# Designing a minibinder for a bacterial acetophenone carboxylase-like domain

The target is a bacterial acetophenone carboxylase-like C-terminal domain-containing protein.

Target sequence: MPDTGNGSTAAQRDVYFGPNKGWASVPVIDRQGLSGEISEGPLIVEEYDSTTVVPPGWNATIDRWSNIILEKVFSS

Starting binder sequence: MRLRLYIPGSDAEDASRKDVKDAIKEVIELVADLDDSVDVEDFADSIVESLNSKGYRAVAEVVDDDDGEAKEIYILPSAGSGSSFLIVIN

Predicted starting complex, target first:
Amino acid sequence: MPDTGNGSTAAQRDVYFGPNKGWASVPVIDRQGLSGEISEGPLIVEEYDSTTVVPPGWNATIDRWSNIILEKVFSS
Amino acid sequence: MRLRLYIPGSDAEDASRKDVKDAIKEVIELVADLDDSVDVEDFADSIVESLNSKGYRAVAEVVDDDDGEAKEIYILPSAGSGSSFLIVIN
Repeated sequence: MPDTGNGSTAAQRDVYFGPNKGWASVPVIDRQGLSGEISEGPLIVEEYDSTTVVPPGWNATIDRWSNIILEKVFSS
Repeated sequence: MRLRLYIPGSDAEDASRKDVKDAIKEVIELVADLDDSVDVEDFADSIVESLNSKGYRAVAEVVDDDDGEAKEIYILPSAGSGSSFLIVIN
């Protein structure tokens, strides 16, 4: 059954973020959960046929053309 | 410095989307090792070199925008025509 409900965060999935951050259990949302707000990682954005992983320290949003935009800001 | 990855939505229906998603994972992994001392040019060069060494076709170019110069990196699928992933570094 496809996930057509709300942007529930009940689902979790283990993700490896490299040797410094290691494994983490992250919430899984659909793209609808990105609408209208910036979401902070870690999280997984699940789509019909693909999955996008948002790492810790990154932000995710969606634009009007349905692109998922991941952003990381480095201090300098 | 600010890094933005534009990941195409469900418009693309072919294997080129999977290639793009795989390249995004490589970029995220590479970036996880970087810190705040990296300048834009060195950062962009590292991404292009890493992707190309793994068989992607990454091309970087300098783009003028209202806030100054930015680096844009396009990852082209091996056979695709319009399914590319965009990295913007300011």

All structures and binding outcomes here are computed predictions, not measurements.

## The binder's first strand and first helix

The first mutant combines L5M, S10W and R17Y, and is predicted to be affinity-reducing relative to the starting design. Binder M5 keeps leucine's contacts with target W58 and L70, and W10, in the following loop, gains packing against target W65. On the helix, however, Y17 loses arginine's salt bridge to target D49 and hydrogen bond to S50. That loss may outweigh the new packing, although no change is tested alone. The starting design remains the baseline, the best design so far.

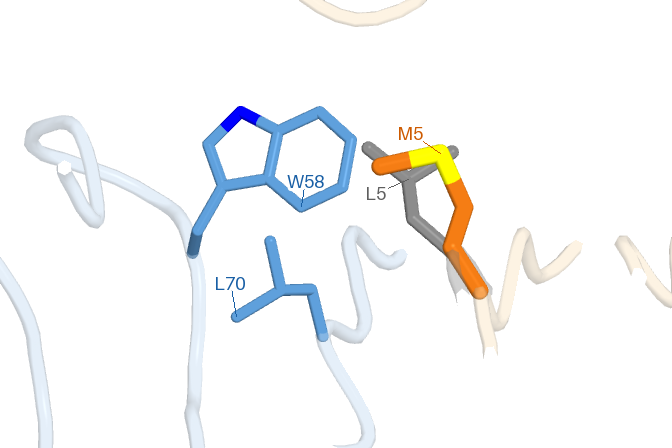
L5M beside target W58 and L70, with the old side chain gray, the new one orange and target residues blue. These views use one predicted model apiece and draw its polar contacts as dashes; the discussion ignores those that don't recur across predictions.

Together, M1S, G9K and K21A make the modelled interaction stronger. At the tip of the binder's strand, S1 trades packing on target F74 for hydrogen bonds to the backbone of F74 and S76. In the loop, binder K9 lies against target R31 and S66, replacing glycine's backbone bond to S66. Binder A21 gives up lysine's links to target E47, S50 and T52, and binder R17 loses its salt bridge. Meanwhile, binder L34 reaches target F74, and binder D36 engages target K72 and S75. Better anchoring at the target's C-terminal end may more than repay the helix's losses. All three changes enter the baseline.

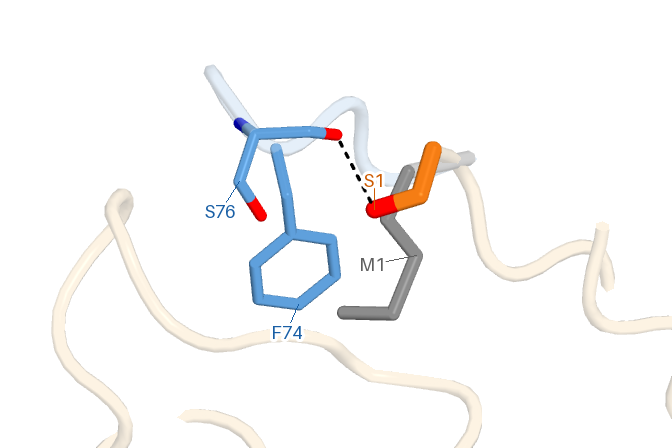
M1S with target F74 and S76.

The computed effect of V31A is unfavorable for binding. This binder helix position touches target W58 with either side chain, while binder S1 loses its bond to target S76. The local contacts do not explain the result, though alanine may fill the space beside the indole ring less well. Valine stays.

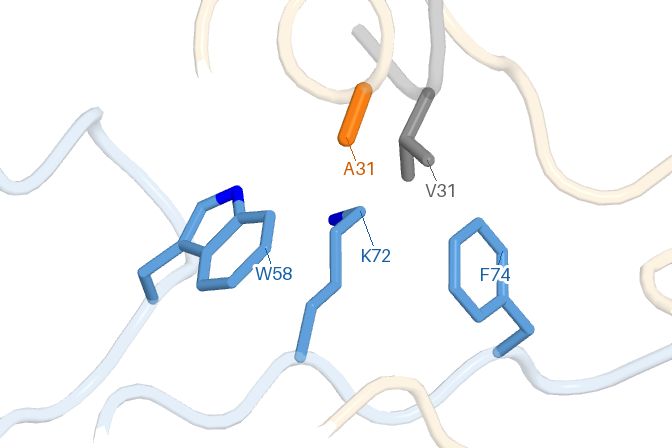
V31A near target W58, K72 and F74.

The A15V mutant is expected to bind far worse than the baseline. Binder A15, in the first helix, has no lasting contact with the target, yet the mutant cannot be placed reliably against it. Contacts offer no explanation; possibly the β-branched valine disturbs the helix or its packing within the binder. The change is dropped.

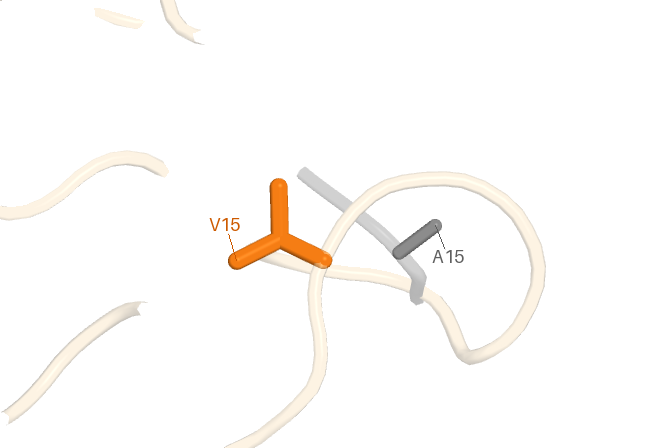
A15V, overlaid on the baseline pose.

## The loops and the surface around target W58 and F74

Introducing A12E, L34P and D35G greatly decreases predicted affinity, and no dependable complex emerges. In the baseline, binder L34 rests on target F74, while binder A12 and D35 only graze target D49 and F74, respectively. A rigid proline beside a flexible glycine could reshape the loop after the helix, and glutamate could be repelled by target D49. None of the changes is kept.

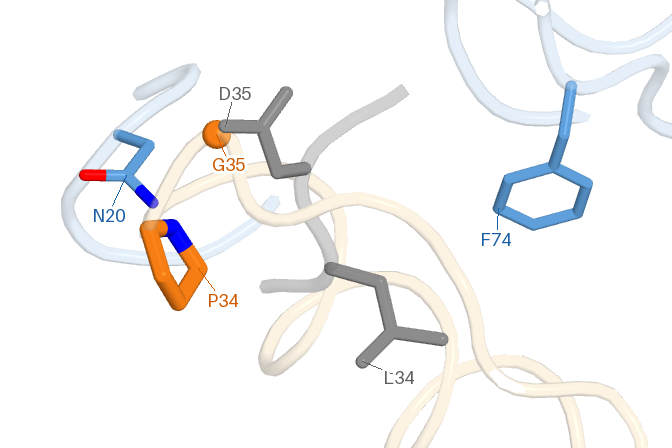
L34P and D35G overlaid on the baseline pose, with target N20 and F74.

L3M is predicted to be an affinity-enhancing change. Like leucine, methionine at this binder strand position packs against target W58 and pairs with the backbone of target K72. Its flexible, unbranched side chain may fit the ring better, though the unchanged local contacts cannot establish that. Elsewhere, binder D33 gains a hydrogen bond to the backbone of target K21. L3M joins the baseline.

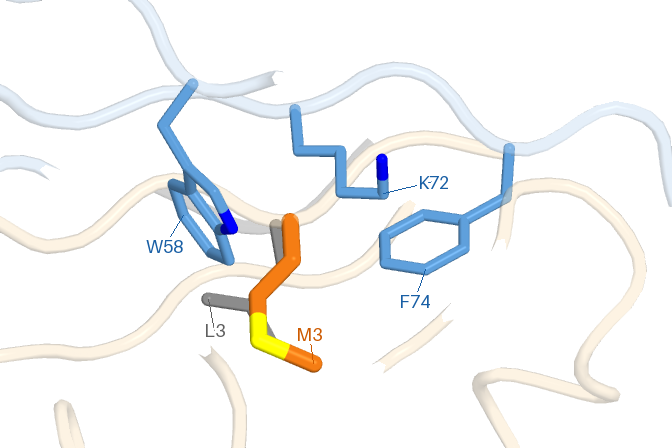
L3M with target W58, K72 and F74.

Relative to this baseline, Y6A, D36Y and V40I make the modelled interaction much weaker. Binder A6 scarcely reaches target I69, against which tyrosine packs. Binder Y36 loses aspartate's salt bridge to target K72 and its hydrogen bonds with S75, and binder I40, in the second helix, no longer holds target F74. With three sites disrupted at once, the cost cannot be assigned to one. The baseline stands.

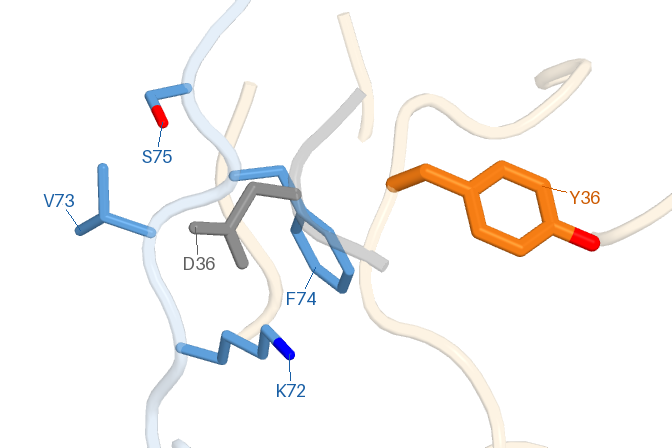
D36Y beside target K72, V73, F74 and S75.

For L5F, D11M and I28V, the predicted effect on binding is strongly unfavorable. Binder F5 retains target W58 and the backbone bond to L70 but stops packing on L70. The shorter binder V28 keeps target P55 and loses V53 and L70. Binder M11 makes no lasting contact where aspartate brushes target D49, and binder D33 loses contacts with target G18 and N20. A poorer hydrophobic fit around target L70 is a plausible cause. The mutant is set aside.

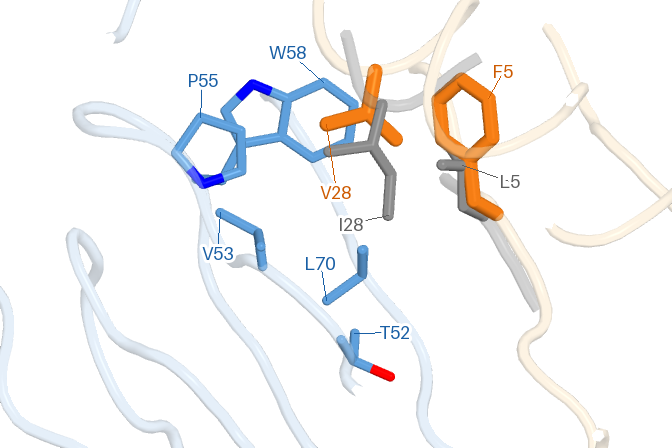
L5F and I28V among target V53, P55, W58 and L70.

A mutant with S37D, V38I and A70Y is expected to bind about as well as the baseline. Binder I38 preserves valine's packing on target F74 and backbone hydrogen bond to S76. Binder position 37 stays at the fringe of the interface, and position 70 stays outside it. Binder D33 adds a hydrogen bond to target N20 without evident benefit. The changes seem tolerated but are not carried forward.

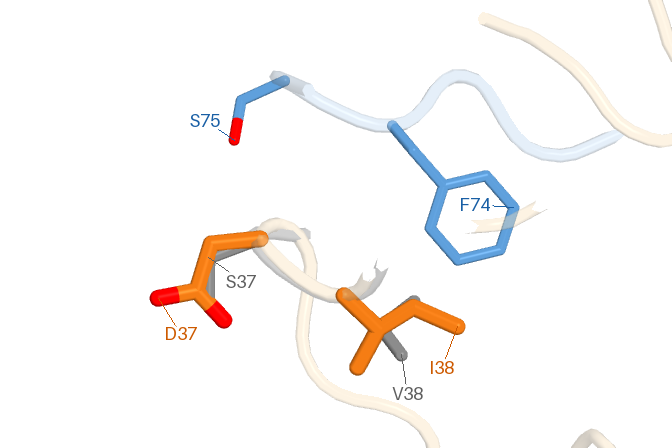
V38I and S37D near target F74 and S75.

## The helix face and its flanking loops

Introducing A21D into the binder sharply lowers its computed affinity. Alanine makes no lasting contact here, and aspartate only skims target S50 and T51. The interface shifts: binder A12, R17 and I28 gain contacts with target Y48, S50 and W58, respectively, but binder L5 and I28 both leave target L70, and S1 loses its bond to target S76. Since the original lysine here pairs with target E47, an acid may be repelled, or may be costly to shield from water without a partner. Alanine stays.

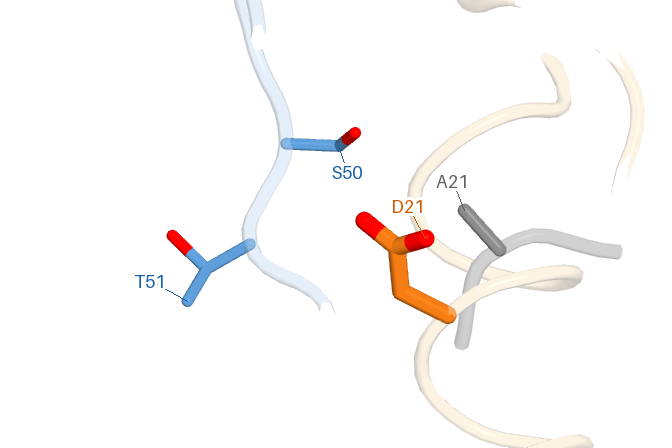
A21D beside target S50 and T51.

The combination of K9L, A32L and D33W is predicted to be strongly affinity-reducing, with no reliable binding arrangement. In the baseline, binder K9 lies against target R31 and S66, A32 against target P55, and D33 against target G18 and N20, with hydrogen bonds to target N20 and K21. Tryptophan cannot accept hydrogen bonds as aspartate does, and added bulk may crowd the end of the helix. All three changes are dropped.

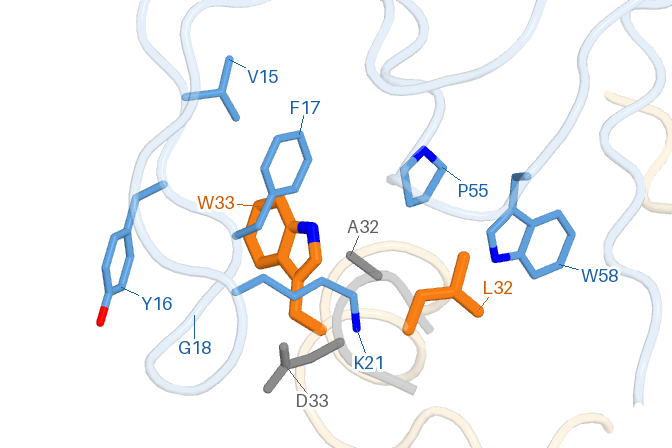
D33W and A32L with target F17, G18, K21, P55 and W58.

## The paired strands and the adjoining hydrophobic patch

R2D, Y6W and V38L make the predicted interaction far weaker, leaving the binder's placement uncertain. Binder R2 normally packs along target E71 and V73 and forms a salt bridge with E71, so aspartate probably turns attraction into repulsion. The other changes could also disturb the packing of binder Y6 on target I69 and of V38 on target F74. The baseline is unchanged.

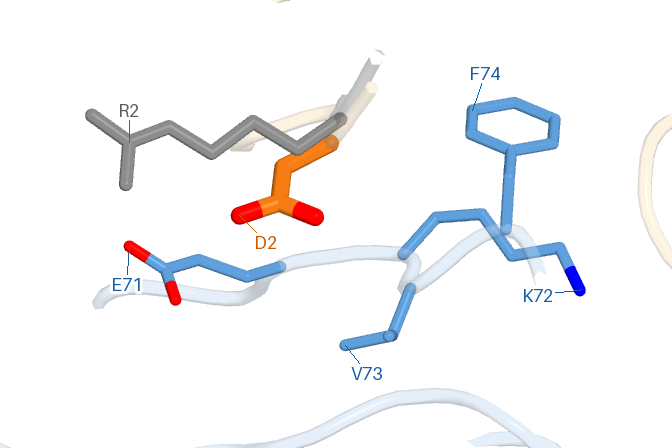
R2D with target E71, K72, V73 and F74.

The computed effect of S1M, which restores the starting residue, is strongly unfavorable. Methionine keeps the backbone bond with target F74 and packs on its ring, but loses the bond to target S76. Binder V31, D36 and F43 also gather on F74, while binder R4 loses its salt bridge to target E71, and L5 and A32 leave target L70 and P55. This single change supports a role for serine, perhaps in keeping the wider interface aligned. Serine stays.

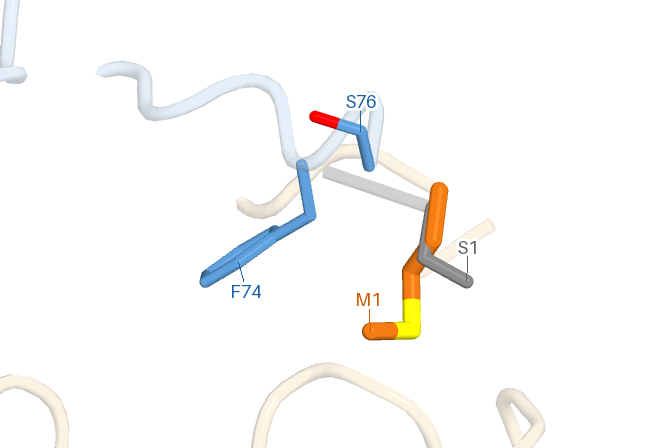
S1M beside target F74 and S76.

With L5Q, A32G and L34I, the binder is expected to bind much worse, and no trustworthy pose is found. Glutamine puts a polar amide where binder L5 meets target W58 and L70. Glycine removes the methyl group resting on target P55 and may loosen the helix, while isoleucine may alter the loop's contacts with target K21 and F74. Any of these could contribute, and none is kept.

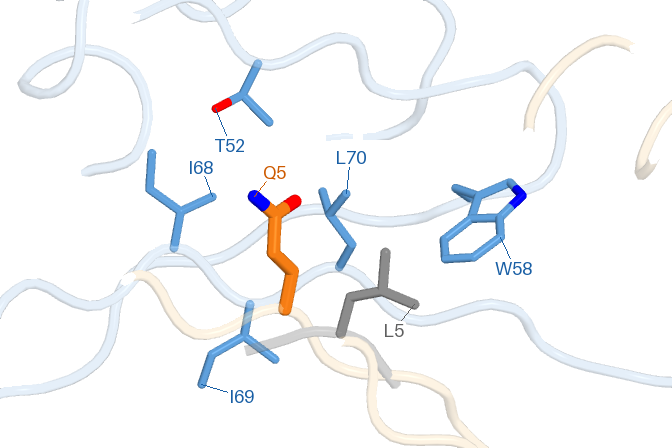
L5Q among target T52, W58, I68, I69 and L70.

Introducing L5I, D11N and V31W greatly decreases modelled affinity. Binder I5 keeps target W58 and its backbone pairing but loses packing on target L70. Binder W31 loses valine's contact with W58, and N11 no longer brushes target D49. Binder M3 and K25 gain contacts with target F74 and T52, but binder L34 and D36 lose links to target F74, K72 and S75. Shape appears to matter here as well as hydrophobicity. The baseline holds.

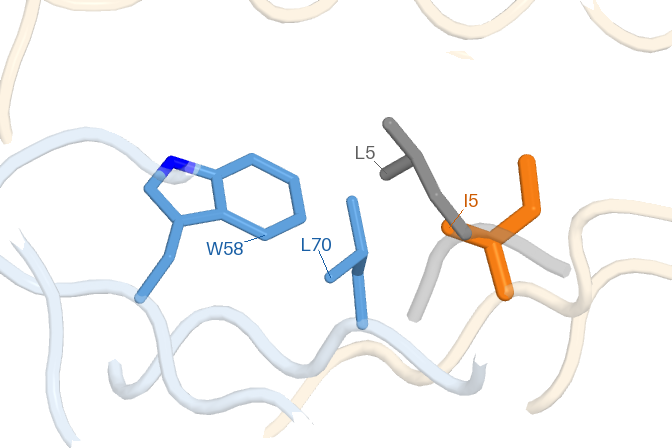
L5I with target W58 and L70.

The R2F, V31Y and A32S mutant is predicted to be strongly affinity-reducing and has no well-defined complex. Phenylalanine cannot reproduce binder R2's salt bridge to target E71. Tyrosine may be too large for valine's place beside target W58, and serine brings a hydroxyl to the nonpolar contact with target P55. These changes are not retained.

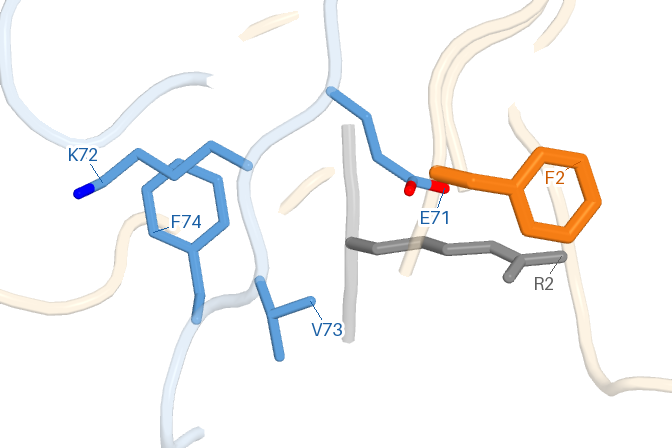
R2F overlaid on the baseline pose, with target E71, K72, V73 and F74.

Relative to the baseline, S1P, M3L and I75V make the computed interaction much weaker. Binder P1, like methionine, packs on target F74 and keeps that backbone bond, but loses the bond to S76. Binder L3 still pairs with target K72 but no longer touches W58, and binder position 75 remains off the interface. Binder L5 and I28 leave target L70, and A32 leaves target P55. The resemblance to S1M suggests that position 1 contributes, without isolating it. The mutant is dropped.

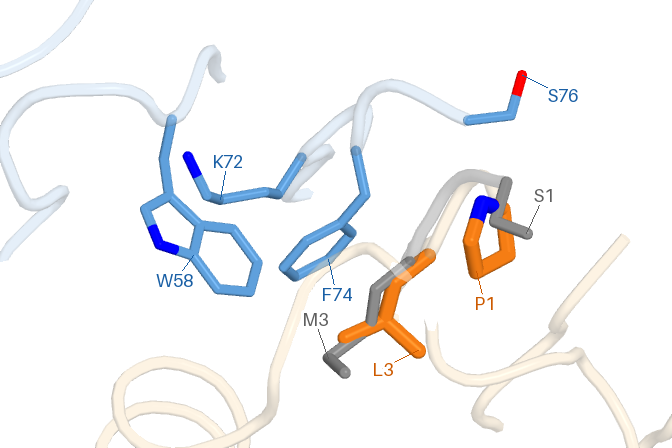
M3L and S1P with target W58, K72, F74 and S76.

## The whole interface

The best design carries M1S, L3M, G9K and K21A. It is predicted to bind far better than the starting design, with a confidently modelled interface.

Final binder sequence: SRMRLYIPKSDAEDASRKDVADAIKEVIELVADLDDSVDVEDFADSIVESLNSKGYRAVAEVVDDDDGEAKEIYILPSAGSGSSFLIVIN

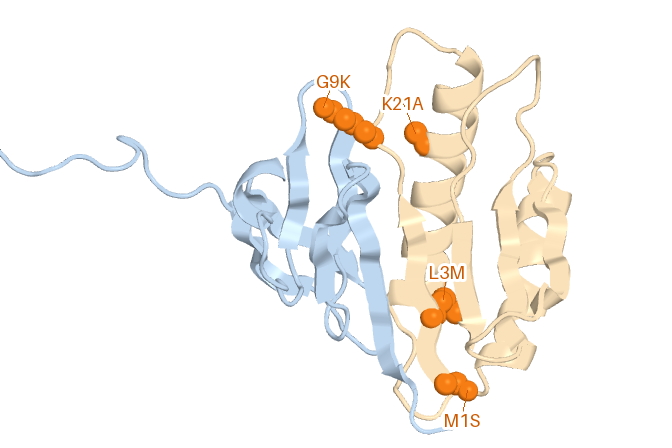
The final complex, with the target pale blue, the binder pale orange and side chains that differ from the start as orange spheres.

The predictions favor a binder strand whose positions 1, 3, 5 and 7 pair with the backbone of target F74, K72, L70 and I68. Single changes support serine over methionine at position 1 and methionine over leucine at 3. Combined changes suggest, less directly, keeping arginine at 2 for target E71, leucine at 5 for target W58 and L70, and tyrosine at 6 for target I69.

On the binder's helix, they favor modestly sized nonpolar side chains, I28, V31 and A32, over target V53, P55, W58 and L70, with alanine at binder positions 15 and 21. In the loops, binder K9 meets target R31 and S66, D33 bonds to target N20 and K21, and D36 pairs with target K72. Aliphatic side chains at binder positions 34, 38 and 40 surround target F74.

The predictions disfavor valine at binder position 15, aspartate at 21 and alanine at 31. Mutants that put bulky aromatics at 31 or 33, remove the salt bridges to target E71 or K72, or lose packing on target L70 also fare poorly, even when they gain contacts elsewhere.